The target is an addiction module antidote protein of the HigA family, from Betaproteobacteria.

Target sequence: MQAARHPLPRAPGLPPGVSPRAPWHPGRFLRHNYLAPLGLSQSEAARRLGVSRRRLHELVQGQRDMTPDTAIRCALVFHSDANFWLALQAAWDSFYAWKQLRAQLAGSH

Starting binder sequence: MSFDEKVEKLRRKMYEIYKKGYDALKKENPEFSDEEIALEAAKKGEEAEDGAYFVINMQDSLRR

Predicted structure:
Amino acid sequence: MQAARHPLPRAPGLPPGVSPRAPWHPGRFLRHNYLAPLGLSQSEAARRLGVSRRRLHELVQGQRDMTPDTAIRCALVFHSDANFWLALQAAWDSFYAWKQLRAQLAGSH
Amino acid sequence: MSFDEKVEKLRRKMYEIYKKGYDALKKENPEFSDEEIALEAAKKGEEAEDGAYFVINMQDSLRR
């Protein structure tokens, strides 16, 4: 744990590993790069992934995280690496965590 | 064509796009490491609205 009395910079720069631009949500990536080119409806994709239609819909709308369970299912169905899907989620999460922290630090002046 | 064959064909197309961009960057920057080229390709992909190009590049780098 860091020392409790070491404040963050008032206007810190972009942390290493955080995207400088808003990344695609993993669900948007899934819809654009797999579902659309393969001609899969969300119903058919949900069936192949073994998830409910509602759960897939929420994922492709960016309203639900790409979880490890869903990442494994995507890897099996689309022959991709599960860590790829998790990296997309990590990029999304880190970008919005940084955006929130930056806004908080600017407002705490 | 079976579903699995369609998926393999799609994955091959994605890899070809990645390889073309990666090879161009490596030719322009022969002194860069493979990791530096992959990072630069990721930046260009984000700027060029080619998210698939960036993410496939990162994934292939990890697999190699």
């Amino acid at each position: 744990m860091q020392a409790a009395r070491h404040p963050l910079p008032r206007a810190p720069g972009l942390p290493p590993g955080v995207s400088p631009r808003a990344p695609w949500h993993p669900g948007r990536f899934l819809r654009h790069n797999y579902l659309a080119p393969l001609g899969l409806s969300q119903s058919e994709a949900a069936r192949r992934l073994g998830v409910s239609r509602r759960r897939l819909h929420e994922l492709v709308q960016g309203q639900r995280d790409m979880t490890p369970d869903t990442a494994i299912r995507c890897a099996l169905v689309f022959h991709s690496d599960a860590n790829f899907w998790l990296a997309l989620q990590a990029a999304w999460d880190s970008f919005y965590a940084w955006k929130q922290l930056r806004a908080q630090l600017a407002g705490s002046h | 064509m079976s579903f699995d064959e369609k998926v393999e064909k799609l994955r091959r197309k994605m890899y070809e796009i990645y390889k073309k961009g990666y090879d161009a960057l490596k030719k322009e920057n022969p002194e860069f490491s493979d990791e530096e080229i992959a990072l630069e390709a990721a930046k260009k992909g984000e700027e060029a609205e080619d998210g698939a190009y960036f993410v496939i590049n990162m994934q292939d780098s990890l697999r190699r």

Every structure and binding outcome here is a computed prediction, not a measurement.

## Mutant 1: K6F

Is the binder's K6F mutant predicted to hold on to the target more tightly?

Result: Seemingly not; its grip loosens sharply. In the parent, here the starting design, K6 only grazes target L38. The mutant has no reliable bound pose, and that faint contact does not explain so large a loss.

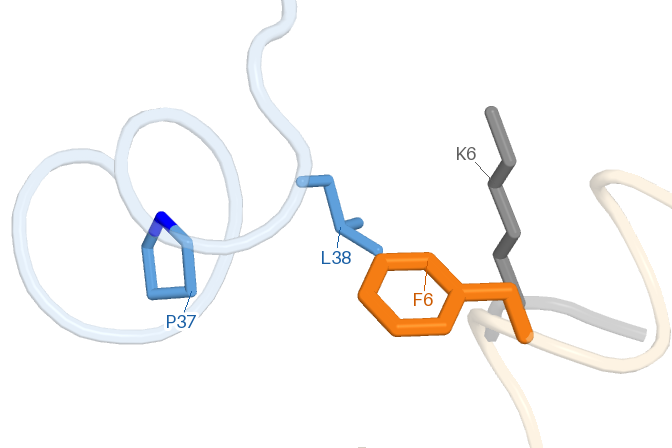
K6F beside target P37 and L38, with the old side chain gray, the new one orange and target residues blue. The close-ups each come from a single predicted structure, whose polar contacts are dashed; the text counts only contacts that most of the models share.

## Mutant 2: R11Y and A52Q

After R11Y and A52Q, does predicted binding go down?

Result: Yes, it goes down. R11 hydrogen-bonds to target Y34, whereas Y11 finds no lasting partner. Position 52 trades target F29 for P23 and W24, the binder shifts, and two hydrogen bonds to target H79 disappear. The lost polar contacts may outweigh the new packing, though neither replacement is tested alone.

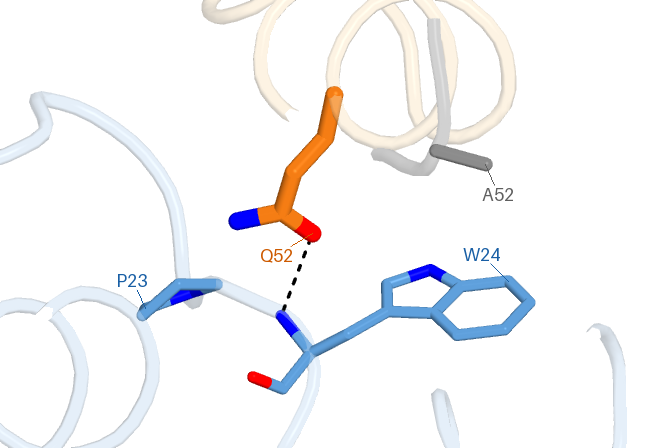
A52Q near target P23 and W24, with the old binder laid onto the new pose.

## Mutant 3: V7N

Up, down, or flat: predicted binding after V7N?

Result: Far down. V7 nestles against target L38, F78 and H79, and with asparagine no dependable pose emerges. A polar amide probably pays too much to shed its water in this largely greasy spot.

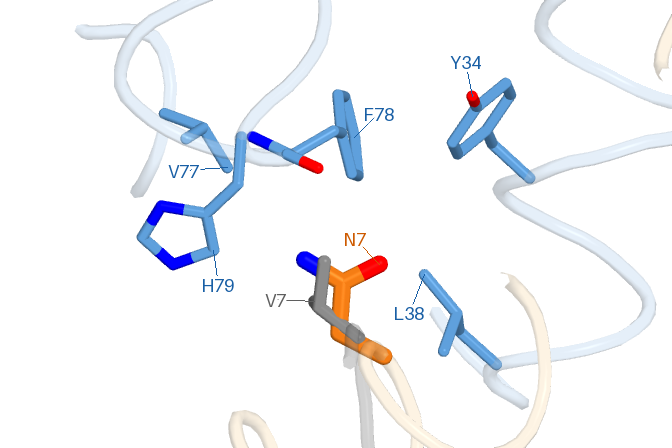
V7N among target Y34, L38, V77, F78 and H79.

## Mutant 4: F3Y

Does F3Y make the modelled association less stable?

Result: Yes, much less stable. F3 sits among target L38, L40, R48, V77 and F78. Tyrosine adds just a hydroxyl, yet the mutant cannot be placed with confidence. Perhaps that group disturbs nonpolar packing on which this parent's small interface depends.

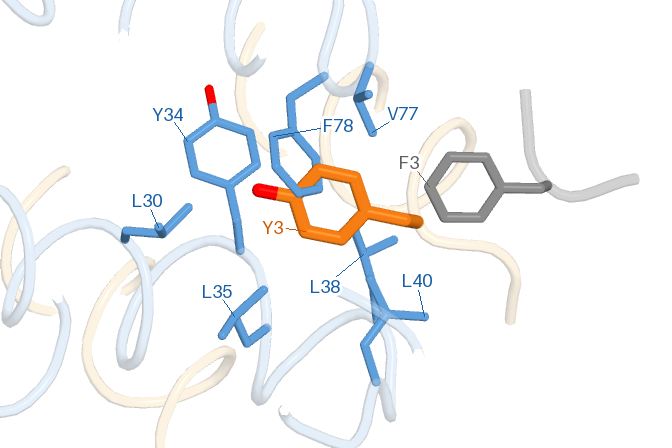
F3Y laid onto the parent's pose, near target L38, L40, V77 and F78.

## Mutant 5: F3I and D4S

Would F3I with D4S make the binder better?

Result: Probably not; its predicted binding looks far worse, with no convincing pose. Isoleucine may fill the space of the F3 ring poorly, and serine may be too short to keep D4's hydrogen bond to target H79. Either could be responsible.

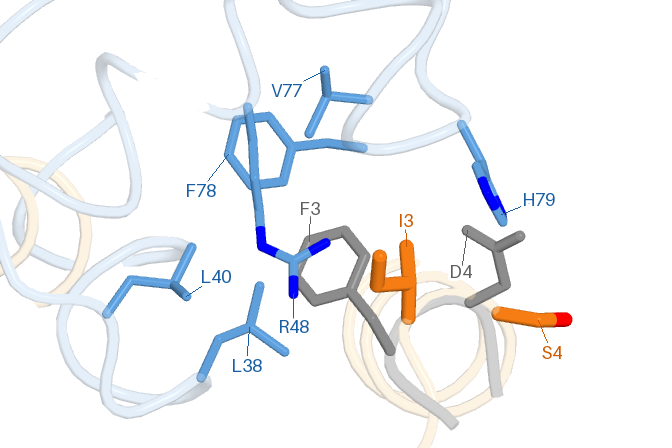
F3I and D4S laid onto the parent's pose, near target L38, L40, F78 and H79.

## Mutant 6: E46P

Is E46P expected to reduce the binder's hold on the target?

Result: No, the hold becomes much firmer. E46, in the binder's third helix, has no stable target contact, while proline rests against target P23 and W24. Its compact nonpolar ring plausibly suits the rings of that loop.

Elsewhere, binder Y18 gains a hydrogen bond to target N33, and binder L39 and A42 meet target G17 and P20, respectively. This mutant becomes the parent.

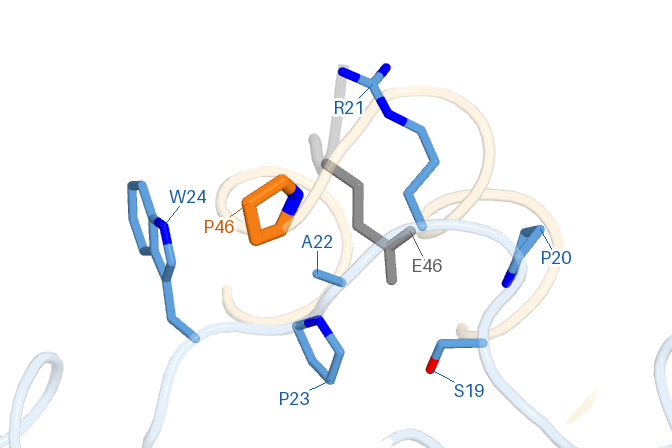
E46P beside target residues S19 through W24.

## Mutant 7: F3Y and L10F

Is the mutant with F3Y and L10F predicted to hold on more tightly?

Result: Seemingly not; its grip loosens greatly. Y3 hydrogen-bonds to the backbone of target V77 but gives up packing against L38, V77 and F78. F10 keeps leucine's target partners, Y34, P37 and L38, and adds N33. Other contacts with target F29 and R21 vanish, so the two larger side chains together may alter how the binder sits.

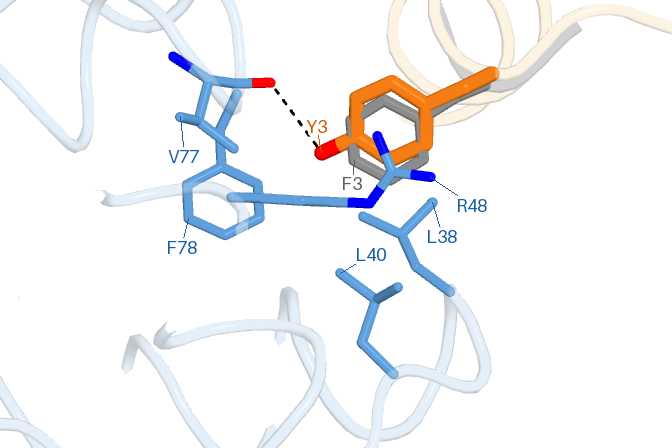
F3Y among target L38, L40, R48, V77 and F78.

## Mutant 8: R11N and N57Y

After R11N and N57Y, does computed binding go down?

Result: No, it goes up instead. Where this parent's R11 hydrogen-bonds to target S80, the shorter N11 bonds to target Y34 and the backbone of F78 and H79. Y57 gives up asparagine's hydrogen bond to target D81 but extends its packing from D81 and F84 to N83 and A87.

Binder M58 also reaches target S80, while binder E8 loses its hydrogen bond to target H79. Either replacement could supply the gain, and both join E46P in the new parent.

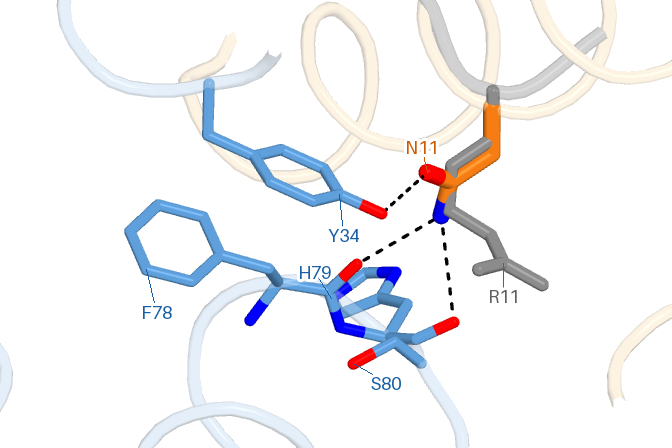
R11N beside target Y34, F78, H79 and S80.

## Mutant 9: E49Q and Y53R

Up, down, or flat: modelled binding after E49Q and Y53R?

Result: Flat, so the parent stays. Q49 preserves the hydrogen bond to target S19. R53 loses target A87 but still lies against F84 and L88, perhaps because arginine's long stem can stand in for the ring.

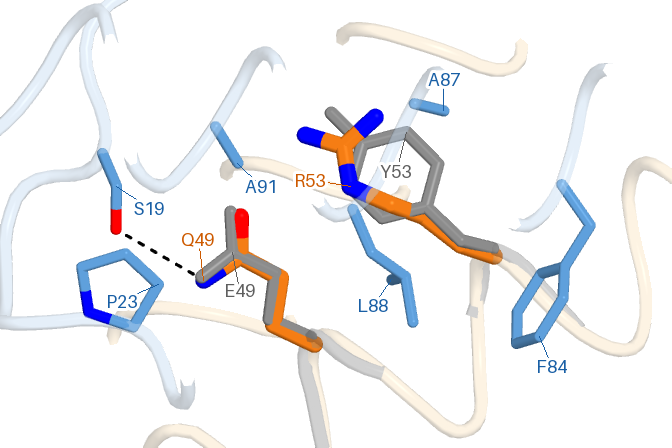
Y53R and E49Q with target S19, F84, A87 and L88.

## Mutant 10: E49Q

Does E49Q alone make the predicted association less stable?

Result: No, stability is about the same. Acid and amide both hydrogen-bond to target S19, suggesting that the charge is dispensable. Binder E8 regains its bond to target H79, while binder K43 stops packing against target P20.

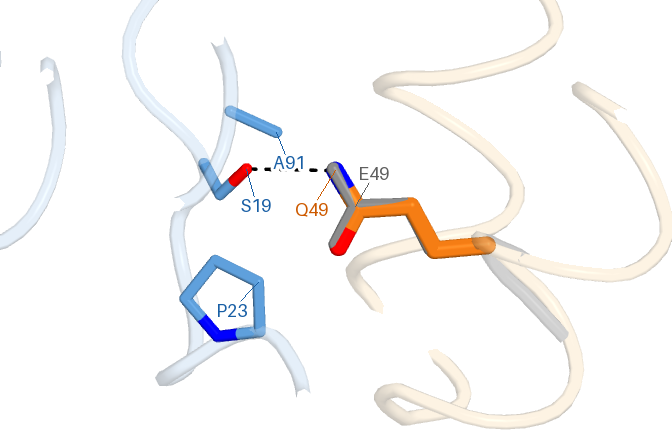
E49Q near target S19, P23 and A91.

## Mutant 11: D4N

Would D4N make the binder better?

Result: Probably not; predicted binding looks unchanged. Asparagine has nearly aspartate's shape, and both touch and hydrogen-bond to target H79. A neutral partner apparently serves this histidine equally well.

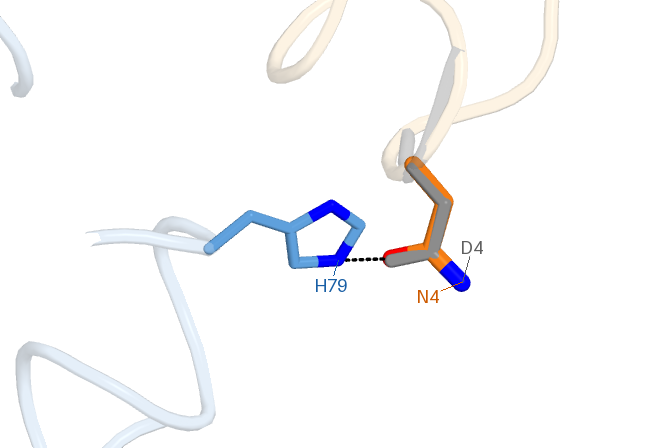
D4N beside target H79.

## Mutant 12: K6L and L39R

Do K6L and L39R reduce the binder's computed hold?

Result: No, the hold is essentially unaffected. L6 skims target L38, as lysine does. L39 rests on target G17, whereas R39 only brushes P16 and G17, and binder A42 loses target P20. These contacts seem to contribute little.

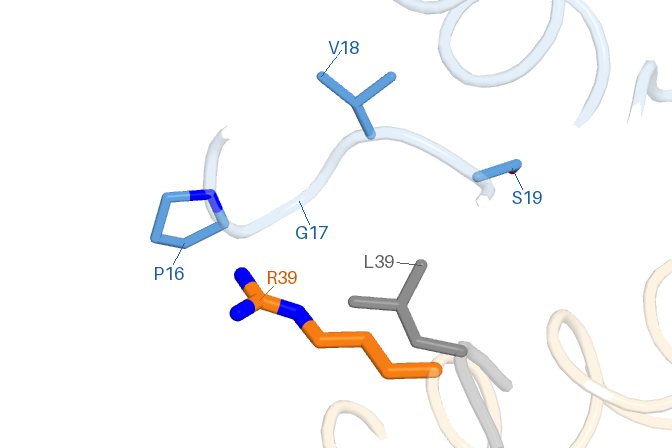
L39R near target P16, G17, V18 and S19.

## Mutant 13: Y18F

Is the Y18F mutant expected to hold on more tightly?

Result: Seemingly not; its grip stays similar. Removing the hydroxyl removes the hydrogen bond to target N33, while the ring remains against target F29. That bond may be worth little because water can replace it.

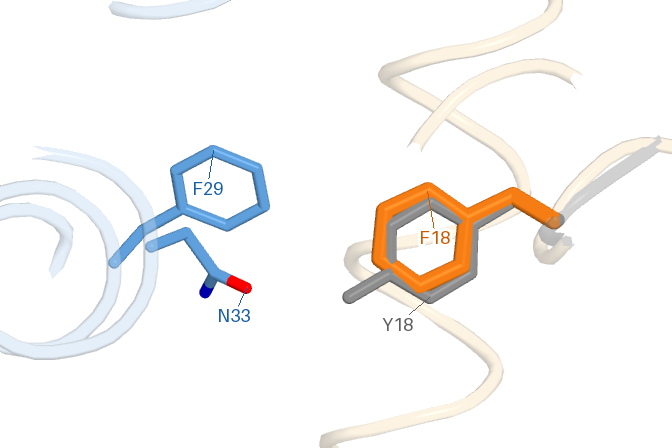
Y18F beside target F29 and N33.

## Mutant 14: F3Y and L39F

After F3Y and L39F, does predicted binding go down?

Result: No, it stays level. Y3 again bonds to the backbone of target V77, keeping only R48 of phenylalanine's packing partners. Position 39 moves from target G17 to target L14 and P20. That packing may offset a cost at position 3, or this parent may tolerate tyrosine better; the pair cannot tell us which.

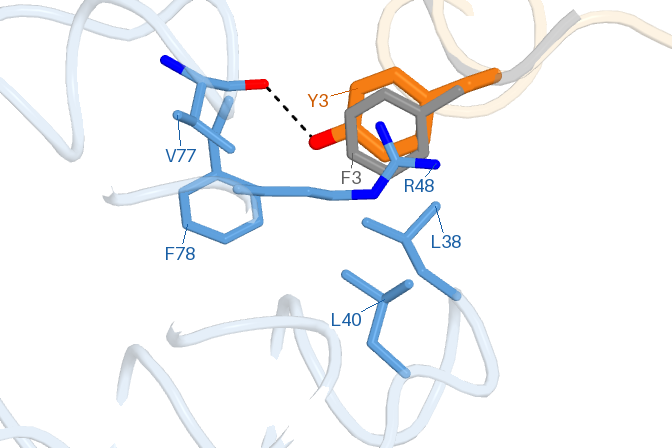
F3Y with target L38, L40, R48, V77 and F78.

## Mutant 15: L10S and L39S

Up, down, or flat: computed binding after L10S and L39S?

Result: Flat. L10 lies against target Y34, P37 and L38, while S10 merely grazes N33, P37 and L38. S39 lets go of target G17, and binder F3 and A42 each lose a contact too. The contacts do not explain why shedding this much packing costs so little.

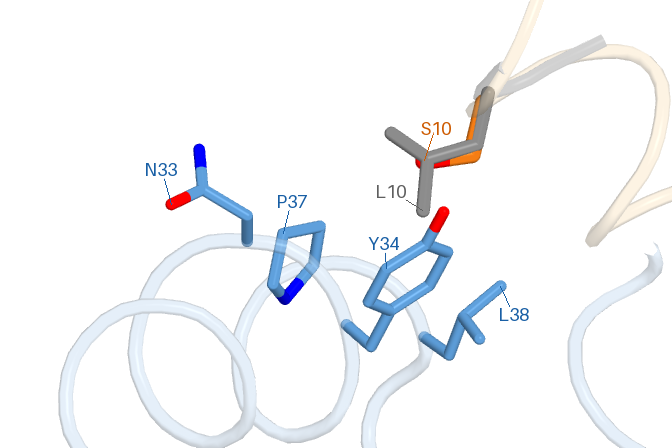
L10S near target N33, Y34, P37 and L38.

## Mutant 16: E8A

Does E8A make the modelled association less stable?

Result: No, stability is about the same. In this parent, E8 leans on target H79 without a hydrogen bond, and alanine scarcely reaches it. Binder D4, V7 and N11 also engage that histidine, which may make E8 redundant.

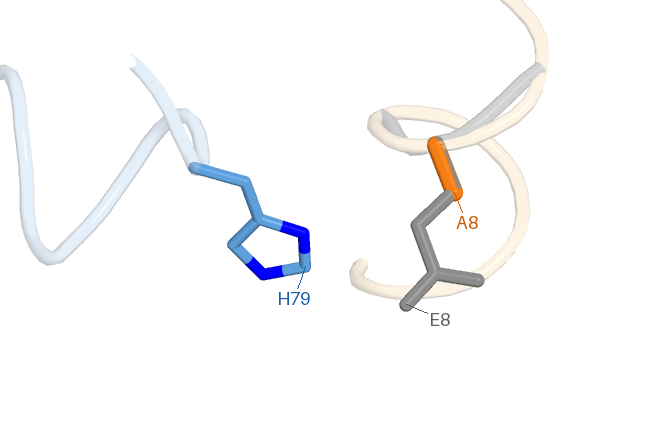
E8A beside target H79.

## Mutant 17: Y57R

Would Y57R make the binder better?

Result: Probably not; predicted binding looks unchanged. Arginine keeps tyrosine's contacts with target D81, N83 and F84 but loses A87, and binder E8 recovers its bond to target H79. Reach may matter more here than an aromatic ring.

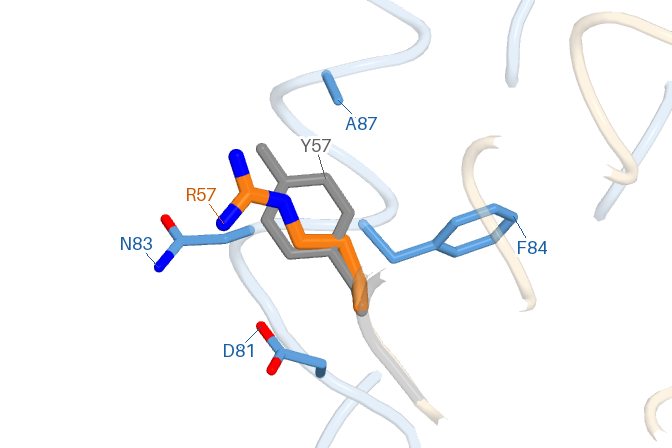
Y57R among target D81, N83, F84 and A87.

## Mutant 18: Y53V

Is Y53V expected to reduce the binder's hold?

Result: No, the hold is much the same. Valine loses target A87 but still meets F84 and L88. Binder D50 loses target L88, while binder E8 bonds to target H79 again. A small nonpolar surface appears sufficient at position 53, and the parent stays.

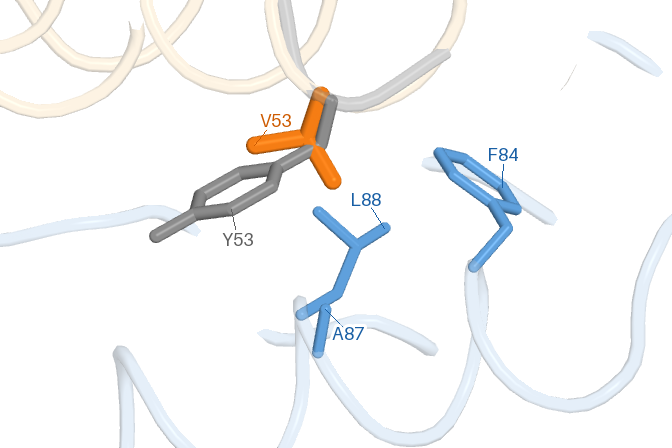
Y53V beside target F84, A87 and L88.

## What the predictions favor

The best design is mutant 8, carrying R11N, E46P and N57Y. It is predicted to bind far better than the start, with a confidently modelled interface.

Its sequence: MSFDEKVEKLNRKMYEIYKKGYDALKKENPEFSDEEIALEAAKKGPEAEDGAYFVIYMQDSLRR

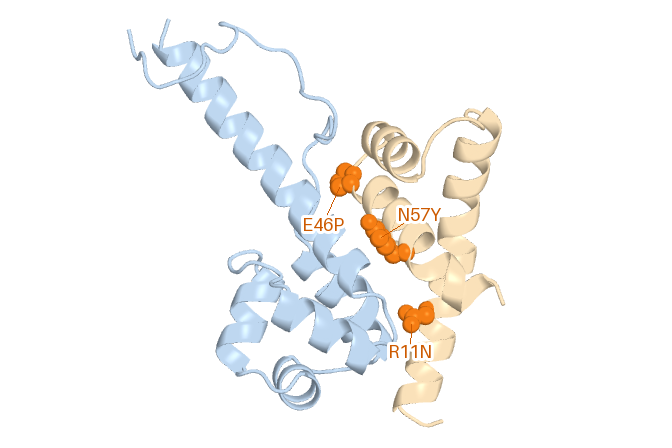
The whole final complex, with the target pale blue, the binder pale orange and side chains that differ from the start as orange spheres.

On the binder's first helix, the predictions favor phenylalanine at 3 and valine at 7 against the target's hydrophobic patch around L38 and F78. Beside them belong hydrogen-bonding side chains: aspartate or asparagine at 4 for target H79, and asparagine at 11 for target Y34 and the nearby backbone.

On the third helix, they favor proline at 46 against target P23 and W24, the clearest gain from a single replacement. A long side chain at 57, tyrosine or arginine, suits the surface around target F84, although the benefits at 11 and 57 are never separated. Binder positions 8, 18, 39, 49 and 53 accept the alternatives tried.

The predictions argue against asparagine at 7, phenylalanine at 6, and the pairs F3I with D4S, R11Y with A52Q, and F3Y with L10F. Tyrosine at 3 is risky, being tolerated only alongside L39F in the best parent. Overall, they favor preserving the first helix's nonpolar packing and neighboring hydrogen bonds while extending contact to the target's loop around P23 and W24.